Substitutions in a minibinder designed against LivG

The target was LivG, the probable ATP-binding protein of a branched-chain amino acid transporter.

Target sequence: MSEPAAGETAEASPAATEATTSTTGNDPILAVESLQKRFGGITAVDGATFTIDRGSITGLIGPNGAGKSTTFNCITGVHTPDSGRVVFDGTDITGRSTDWIATRGLVRTFQIARELPAMTVLENMLLAPTDQRGESLWQSVLPGARDAVVEQEKQLRERAWEILEFFEIDHLAEEKAGTLSGGQRKLLELARALLTDPDLLLLDEPMAGVNPSLERKLLDRIHTLQDDGYSFLLVEHDMDLIMEHCERVIVLHHGAVLDAGDPAAVKQTRT

Starting binder sequence: DDDDELFERMVELLQKLKGSGREYLYFLMLRALRYYYYAYYDDDFDDADDDDDDEDFEEIREFAEQIIEILEELLEEEEQ

Co-folded model of the target and the binder:
Amino acid sequence: MSEPAAGETAEASPAATEATTSTTGNDPILAVESLQKRFGGITAVDGATFTIDRGSITGLIGPNGAGKSTTFNCITGVHTPDSGRVVFDGTDITGRSTDWIATRGLVRTFQIARELPAMTVLENMLLAPTDQRGESLWQSVLPGARDAVVEQEKQLRERAWEILEFFEIDHLAEEKAGTLSGGQRKLLELARALLTDPDLLLLDEPMAGVNPSLERKLLDRIHTLQDDGYSFLLVEHDMDLIMEHCERVIVLHHGAVLDAGDPAAVKQTRT
Amino acid sequence: DDDDELFERMVELLQKLKGSGREYLYFLMLRALRYYYYAYYDDDFDDADDDDDDEDFEEIREFAEQIIEILEELLEEEEQ
Repeated sequence: MSEPAAGETAEASPAATEATTSTTGNDPILAVESLQKRFGGITAVDGATFTIDRGSITGLIGPNGAGKSTTFNCITGVHTPDSGRVVFDGTDITGRSTDWIATRGLVRTFQIARELPAMTVLENMLLAPTDQRGESLWQSVLPGARDAVVEQEKQLRERAWEILEFFEIDHLAEEKAGTLSGGQRKLLELARALLTDPDLLLLDEPMAGVNPSLERKLLDRIHTLQDDGYSFLLVEHDMDLIMEHCERVIVLHHGAVLDAGDPAAVKQTRT
Repeated sequence: DDDDELFERMVELLQKLKGSGREYLYFLMLRALRYYYYAYYDDDFDDADDDDDDEDFEEIREFAEQIIEILEELLEEEEQ
């Protein structure tokens, strides 16, 4: 079922069909195809179909109950969809575990603001999921592994420091994480996600409860990351934010895609 | 409760190793804490509504405990 027969299961089928049509102008980093999810007879996601372009910032909007969170959960492996397919960077990730998906470079920022308060900000960065997350801890104690462990962790620390500098919270690096404000915790949350070196970041209402100055800073950093090749999917309810910062928007309604495309065109549809 | 106590032991040991000149042991403890922390909060290993233990989580926990015990013994011997 997960193994391709001759010429790769997902790649053979999409290559034969999508290479003719979508590869001419597209190579999406994420494709969600007829996604379906029910909870006790209530359909939360009902045939949702959309793509995310590489290097883009895409918005996902809709009223409460439109299926936004369930869609994120199905993409990230928190929920297994009842049917449909999720393809990330050419690989079918449908129904795979959250850990497996994250090691492939699809990372959602944590909703749990639970740092270890007695450890510093820099130490909490080093607790973030890393490329060693998919490795057994056993590999760290193997004969001859000592130098590699030290080198890998030093490199991780350097990256962590650079990310803290990028978000302008490096002055907090040696402070206990328990002293951070709510807004500073949001910056740390994104910083920890970046340490995993993702290709696609899923952000769930990243501006909620953030003052305008911090909101501007966060959006500026997201655009800088976009210029560096990162891709983003943002769940937001603020159409002005979507209009100003996203290249595309996807509108969910009753679990399905009602509209998708240029934010200006979609704004006309809403009104 | 038992998970909170294990976290406290890991943090204490990490603090003792910090700046001690034992880089490998410090980073090994940090990796053990990272794997344990991630497994504890990872939905794949621990379904919030499911009391059945995940075999993968228990392996990570046992390995982390073994590393902690070895490091604690090493530090006690050096304090003599």

The site on the target spanned helices and loops, mixing nonpolar residues (Met119, Leu127, Leu137, Val141, Val150) with charged ones (Glu123, Glu153, Lys154). The 80-residue binder met it mainly through its second helix. All structures were computed, and each effect came from comparing modelled interfaces rather than from measurement. Every substitution was made in the binder, on the running best, and judged against that design.

Round 1. R31T was predicted to destabilize the complex. Binder Arg31 had hydrogen-bonded to target Ser140 and Gln152, lain against Val149 and formed a salt bridge with Glu153. The variant could not be placed reliably, probably because short, neutral threonine offered neither the reach nor the charge. Arg31 was kept.

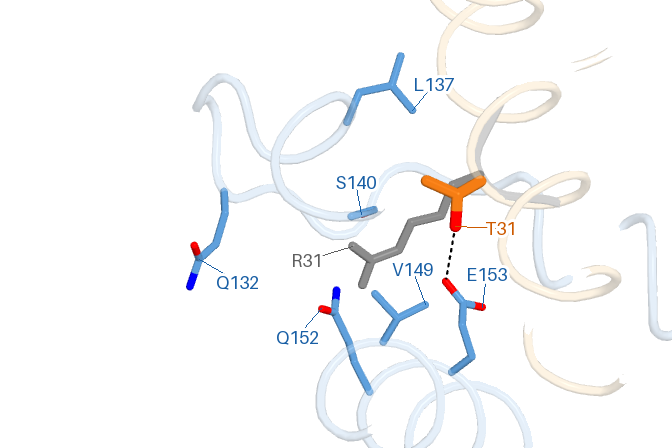
R31T near target Ser140, Gln152 and Glu153, with the old side chain gray, the new one orange and target residues blue. Here and below, any dashes link polar atoms that lie close in one sampled model; some don't hold up in repeat predictions, and the text doesn't count them.

Round 2. F27L+A32F+Y38V left predicted binding about the same. Binder Leu27 still met target Val150 and Glu153 but lost Lys154, while Phe32 rested on Leu137, which alanine had only grazed. Val38 retained target Pro129 and added Gln132, giving up the hydrogen bond to Arg133. Gains and losses may have cancelled, and the set was dropped.

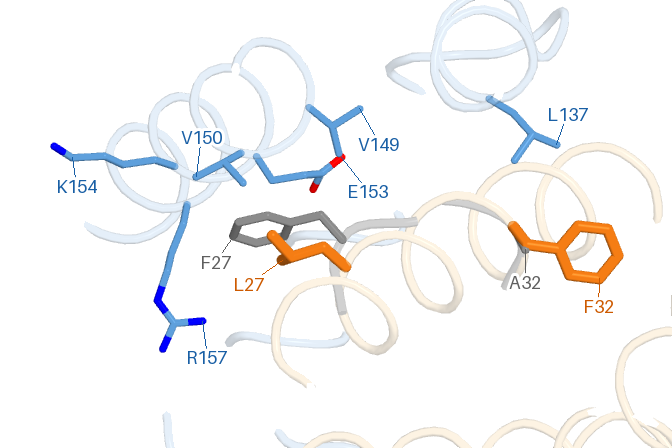
F27L and A32F with target Leu137, Val150, Glu153 and Lys154.

Round 3. F27K underperformed in silico. Binder Phe27 had covered target Val150, Glu153 and Lys154, whereas the lysine variant had no dependable binding geometry. Since leucine had been tolerated in combination, the likely problem was a positive charge on a nonpolar patch beside target Lys154. It was discarded.

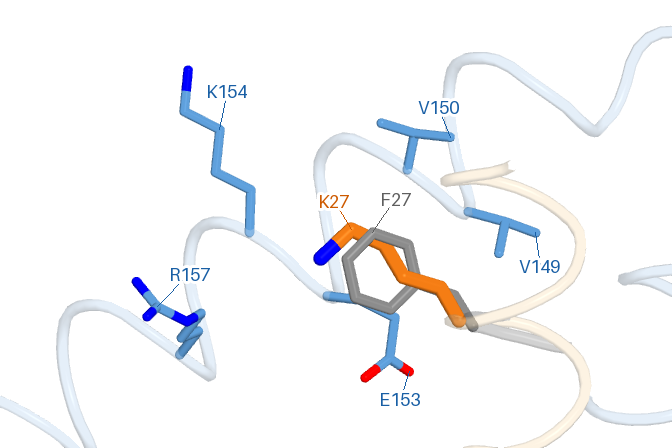
F27K beside target Val150, Glu153 and Lys154.

Round 4. F27Y+Y37H+D42N came out ahead in the prediction and became the running best. Binder Tyr27 preserved the phenylalanine's packing. The smaller His37 kept the hydrogen bond to the target's Arg114 backbone, exchanging Leu127 and Arg192 for Ala113 and Leu116. Asn42 lost the salt bridge to target Arg133 and only brushed Thr98, Asp99 and Gln111. Removing a negative charge near target Asp99 may have helped, but no substitution could be credited alone.

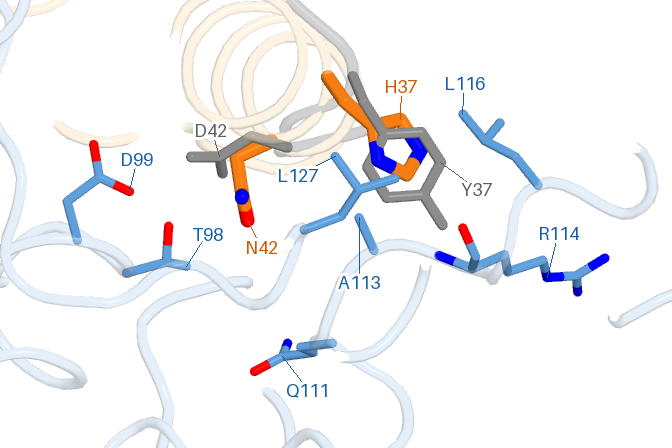
Y37H and D42N among target Asp99, Gln111, Ala113, Arg114 and Leu116.

Round 5. With Y24N+Y35F+I67V, predicted binding was much weaker. Binder Asn24 lacked the tyrosine's hydrogen bond to the target's Ser140 backbone and its packing on Arg146 and Val149. Phe35, having no hydroxyl, lost the bonds to the target's Gln132 and Arg133 backbone and kept only Leu137. Val67 lost an already marginal contact. Either tyrosine might have accounted for the decline, and all three substitutions were rejected.

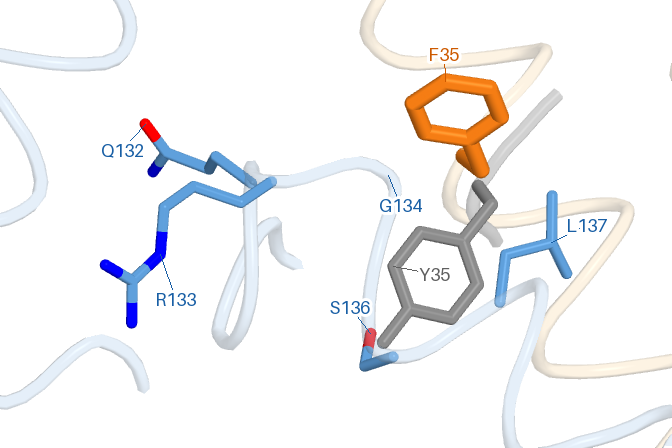
Y35F next to target Gln132, Arg133 and Leu137.

Round 6. R34Y fell far behind in the prediction and was not retained. Binder Arg34 had hydrogen-bonded to the target's Leu126 backbone and paired with Glu153. Tyrosine still packed on target Leu127 and Ala128 and added Pro129 and Arg133, but made neither polar interaction. Extra packing apparently could not replace the charged, hydrogen-bonding tip of arginine.

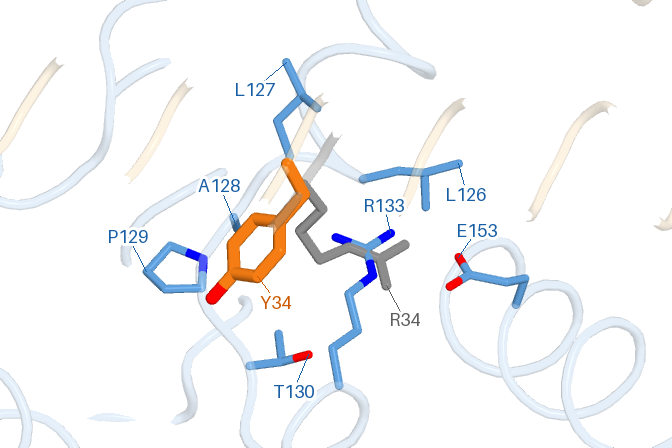
R34Y with target Leu126, Leu127, Pro129 and Glu153.

Round 7. E23W+Y24Q+R34W was predicted to destabilize the complex severely, and no trustworthy arrangement emerged. The replaced binder residues had supplied salt bridges to target Lys154 (from Glu23) and Glu153 (from Arg34), plus Tyr24's hydrogen bond to the Ser140 backbone. Their combined loss was a plausible cause, and the variant was set aside.

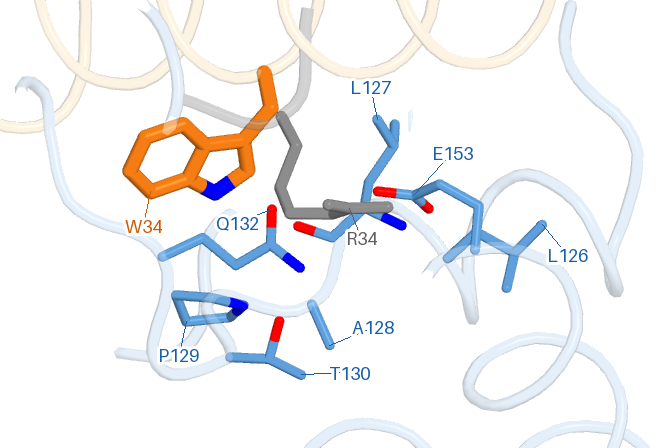
R34W, laid onto the earlier design's pose, near target Leu126, Leu127 and Glu153.

Round 8. K18R outperformed the running best in silico and replaced it. In a binder loop, Arg18 kept the lysine's salt bridge to target Glu123 but not that to Glu174. The binder's first helix gained packing on target Leu116, Ala118 and Glu123, while the second lost some. Arginine's broader charged group may have seated the first helix better, although the contacts did not settle this.

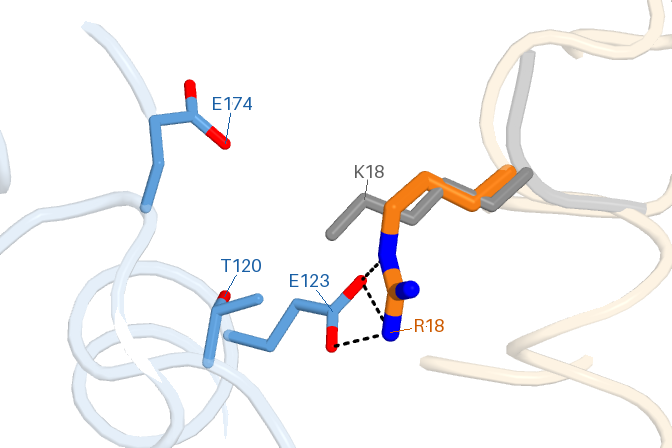
K18R with target Thr120, Glu123 and Glu174.

Round 9. Predicted binding was far weaker for L14Y+L33F+R34N, which was abandoned. Binder Tyr14 added a hydrogen bond to target Glu123, and Phe33 stayed on Met119. Asn34 bonded to target Thr130 but lost Glu153 and the Leu126 backbone, and the first helix shed some packing. Round 6 made the missing arginine a likely contributor.

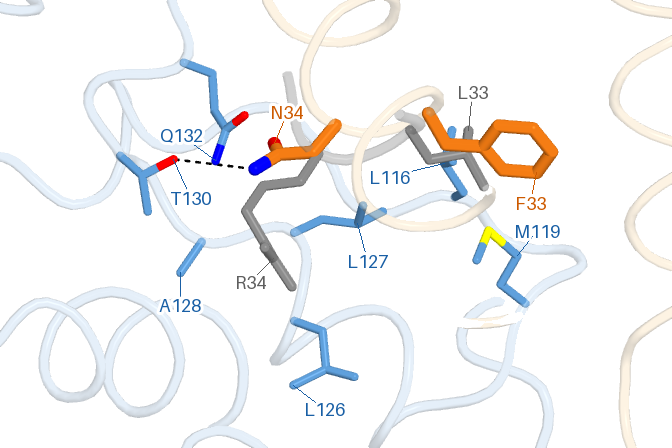
R34N and L33F among target Met119, Leu126, Leu127 and Thr130.

Round 10. Y38N made no appreciable difference in the prediction and was not adopted in this round. Binder Asn38 kept target Pro129, left Asp99 and hydrogen-bonded to the Leu127 backbone. A small amide therefore seemed an even trade for the ring.

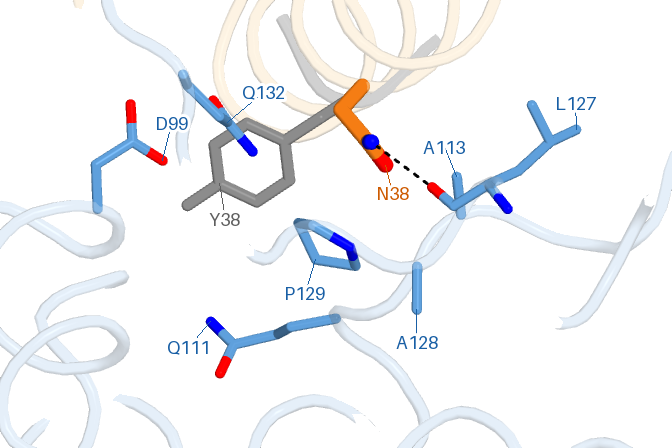
Y38N near target Asp99, Leu127 and Pro129.

Round 11. L30I performed on a par with the running best in silico, so leucine stayed. Binder Ile30 still lay against target Glu123 and also reached Leu126, suggesting that either aliphatic shape suited the position.

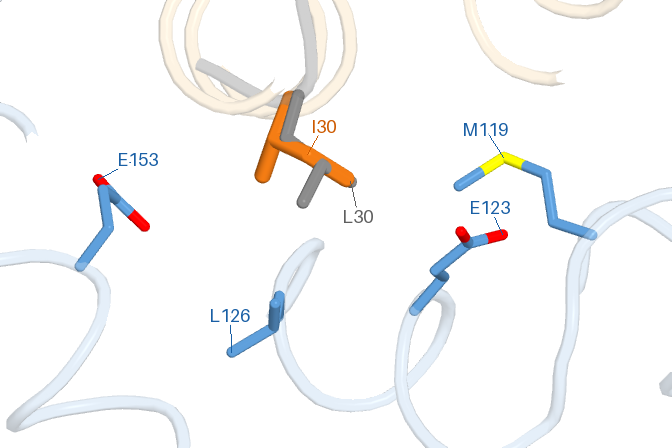
L30I beside target Glu123 and Leu126.

Round 12. Y26L was predicted to destabilize the complex greatly and was rejected. Binder Tyr26 had both packed on and hydrogen-bonded to target Glu123, whereas leucine made no lasting contact. Binder Leu30 also lost target Glu123, and Gln15 its bond to the Ala118 backbone. The ring and hydroxyl probably helped secure this side of the interface.

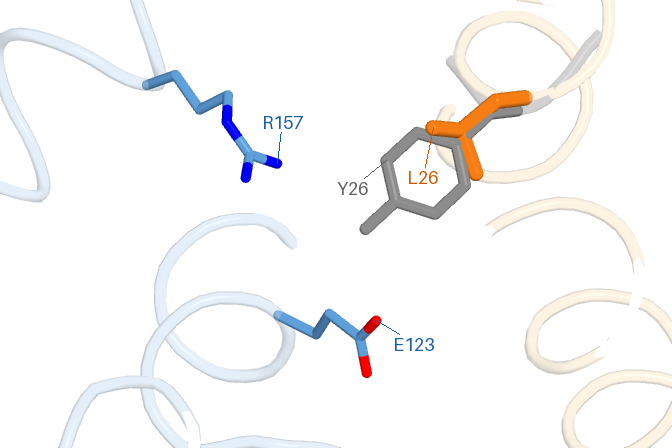
Y26L with target Glu123 and Arg157.

Round 13. Y24W+R34K+F63M came out behind in the prediction and went no further. Binder Trp24 added packing on target Val141 but lost the bond to the Ser140 backbone, and Met63 no longer reached Val141. Lys34, although still positive, held only target Leu127, missing Glu153 and the Leu126 backbone. Arginine's geometry may thus have mattered along with its charge, though the effects were not separated.

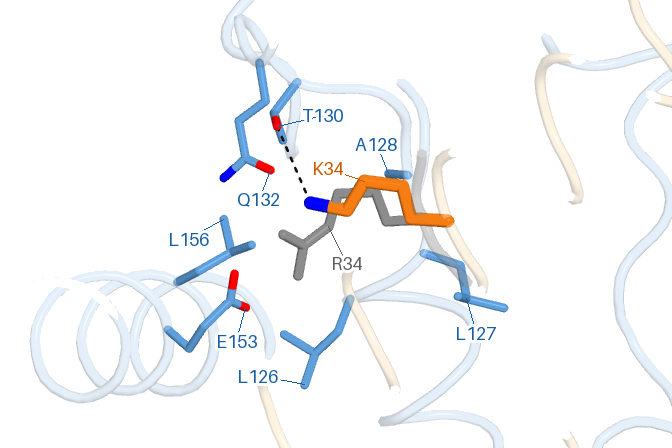
R34K near target Leu126, Leu127 and Glu153.

Round 14. L14V+L25Y+Y38N+F63A was predicted to stabilize the complex and was carried forward. Binder Val14 kept target Met119 but lost Glu123, and Tyr25 skimmed Arg146, where leucine had made no consistent contact. Asn38 again bonded to the target's Leu127 backbone, and Ala63 retained Leu137 and Trp138 without Val141. Y38N alone had been neutral, so the gain presumably involved the other substitutions, but the contacts did not explain it.

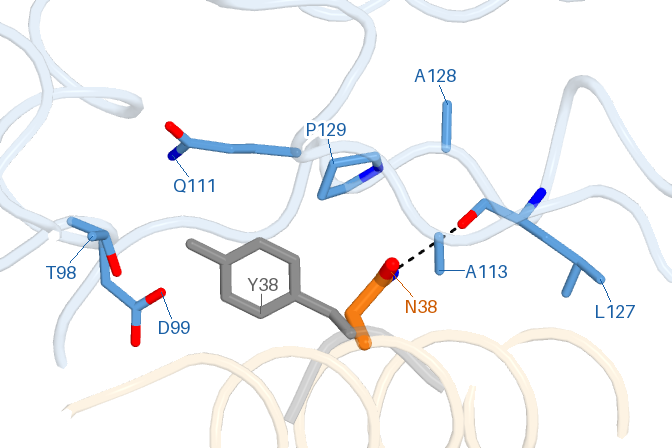
Y38N among target Asp99, Leu127, Ala128 and Pro129.

The best design overall carried L14V+K18R+L25Y+F27Y+Y37H+Y38N+D42N+F63A. Its modelled interface was confident, and it far outperformed the starting binder in silico.

Final binder sequence: DDDDELFERMVELVQKLRGSGREYYYYLMLRALRYYHNAYYNDDFDDADDDDDDEDFEEIREAAEQIIEILEELLEEEEQ

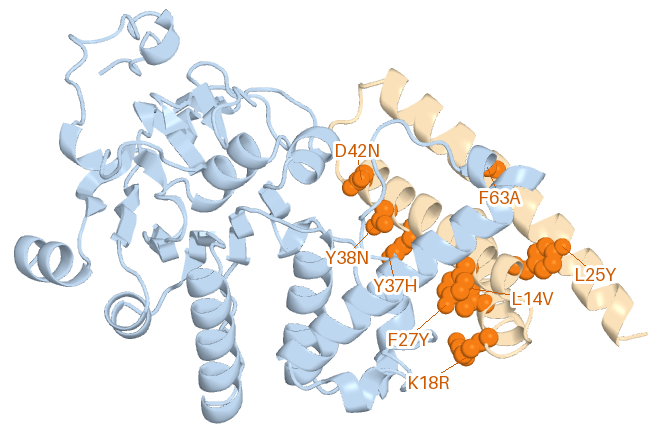
The final complex, with the target pale blue, the binder pale orange and side chains differing from the start as orange spheres.

The predictions favored a second helix anchored by long side chains combining packing with polar bonds: binder Arg31 and Arg34 at target Glu153 and its surroundings, and Tyr26 at target Glu123, supported by arginine at binder position 18. They preferred an uncharged, preferably aromatic residue at binder position 27, over target Val150. Binder Tyr24 and Tyr35 appeared worth keeping, and His37 and Asn42 accompanied a gain, but these were tested only in combinations. Binder position 30 accepted leucine or isoleucine, and positions 38 and 63 did not need a ring. The changes to avoid were replacing Arg31 or Arg34, swapping Tyr26 for an aliphatic residue and placing lysine at position 27.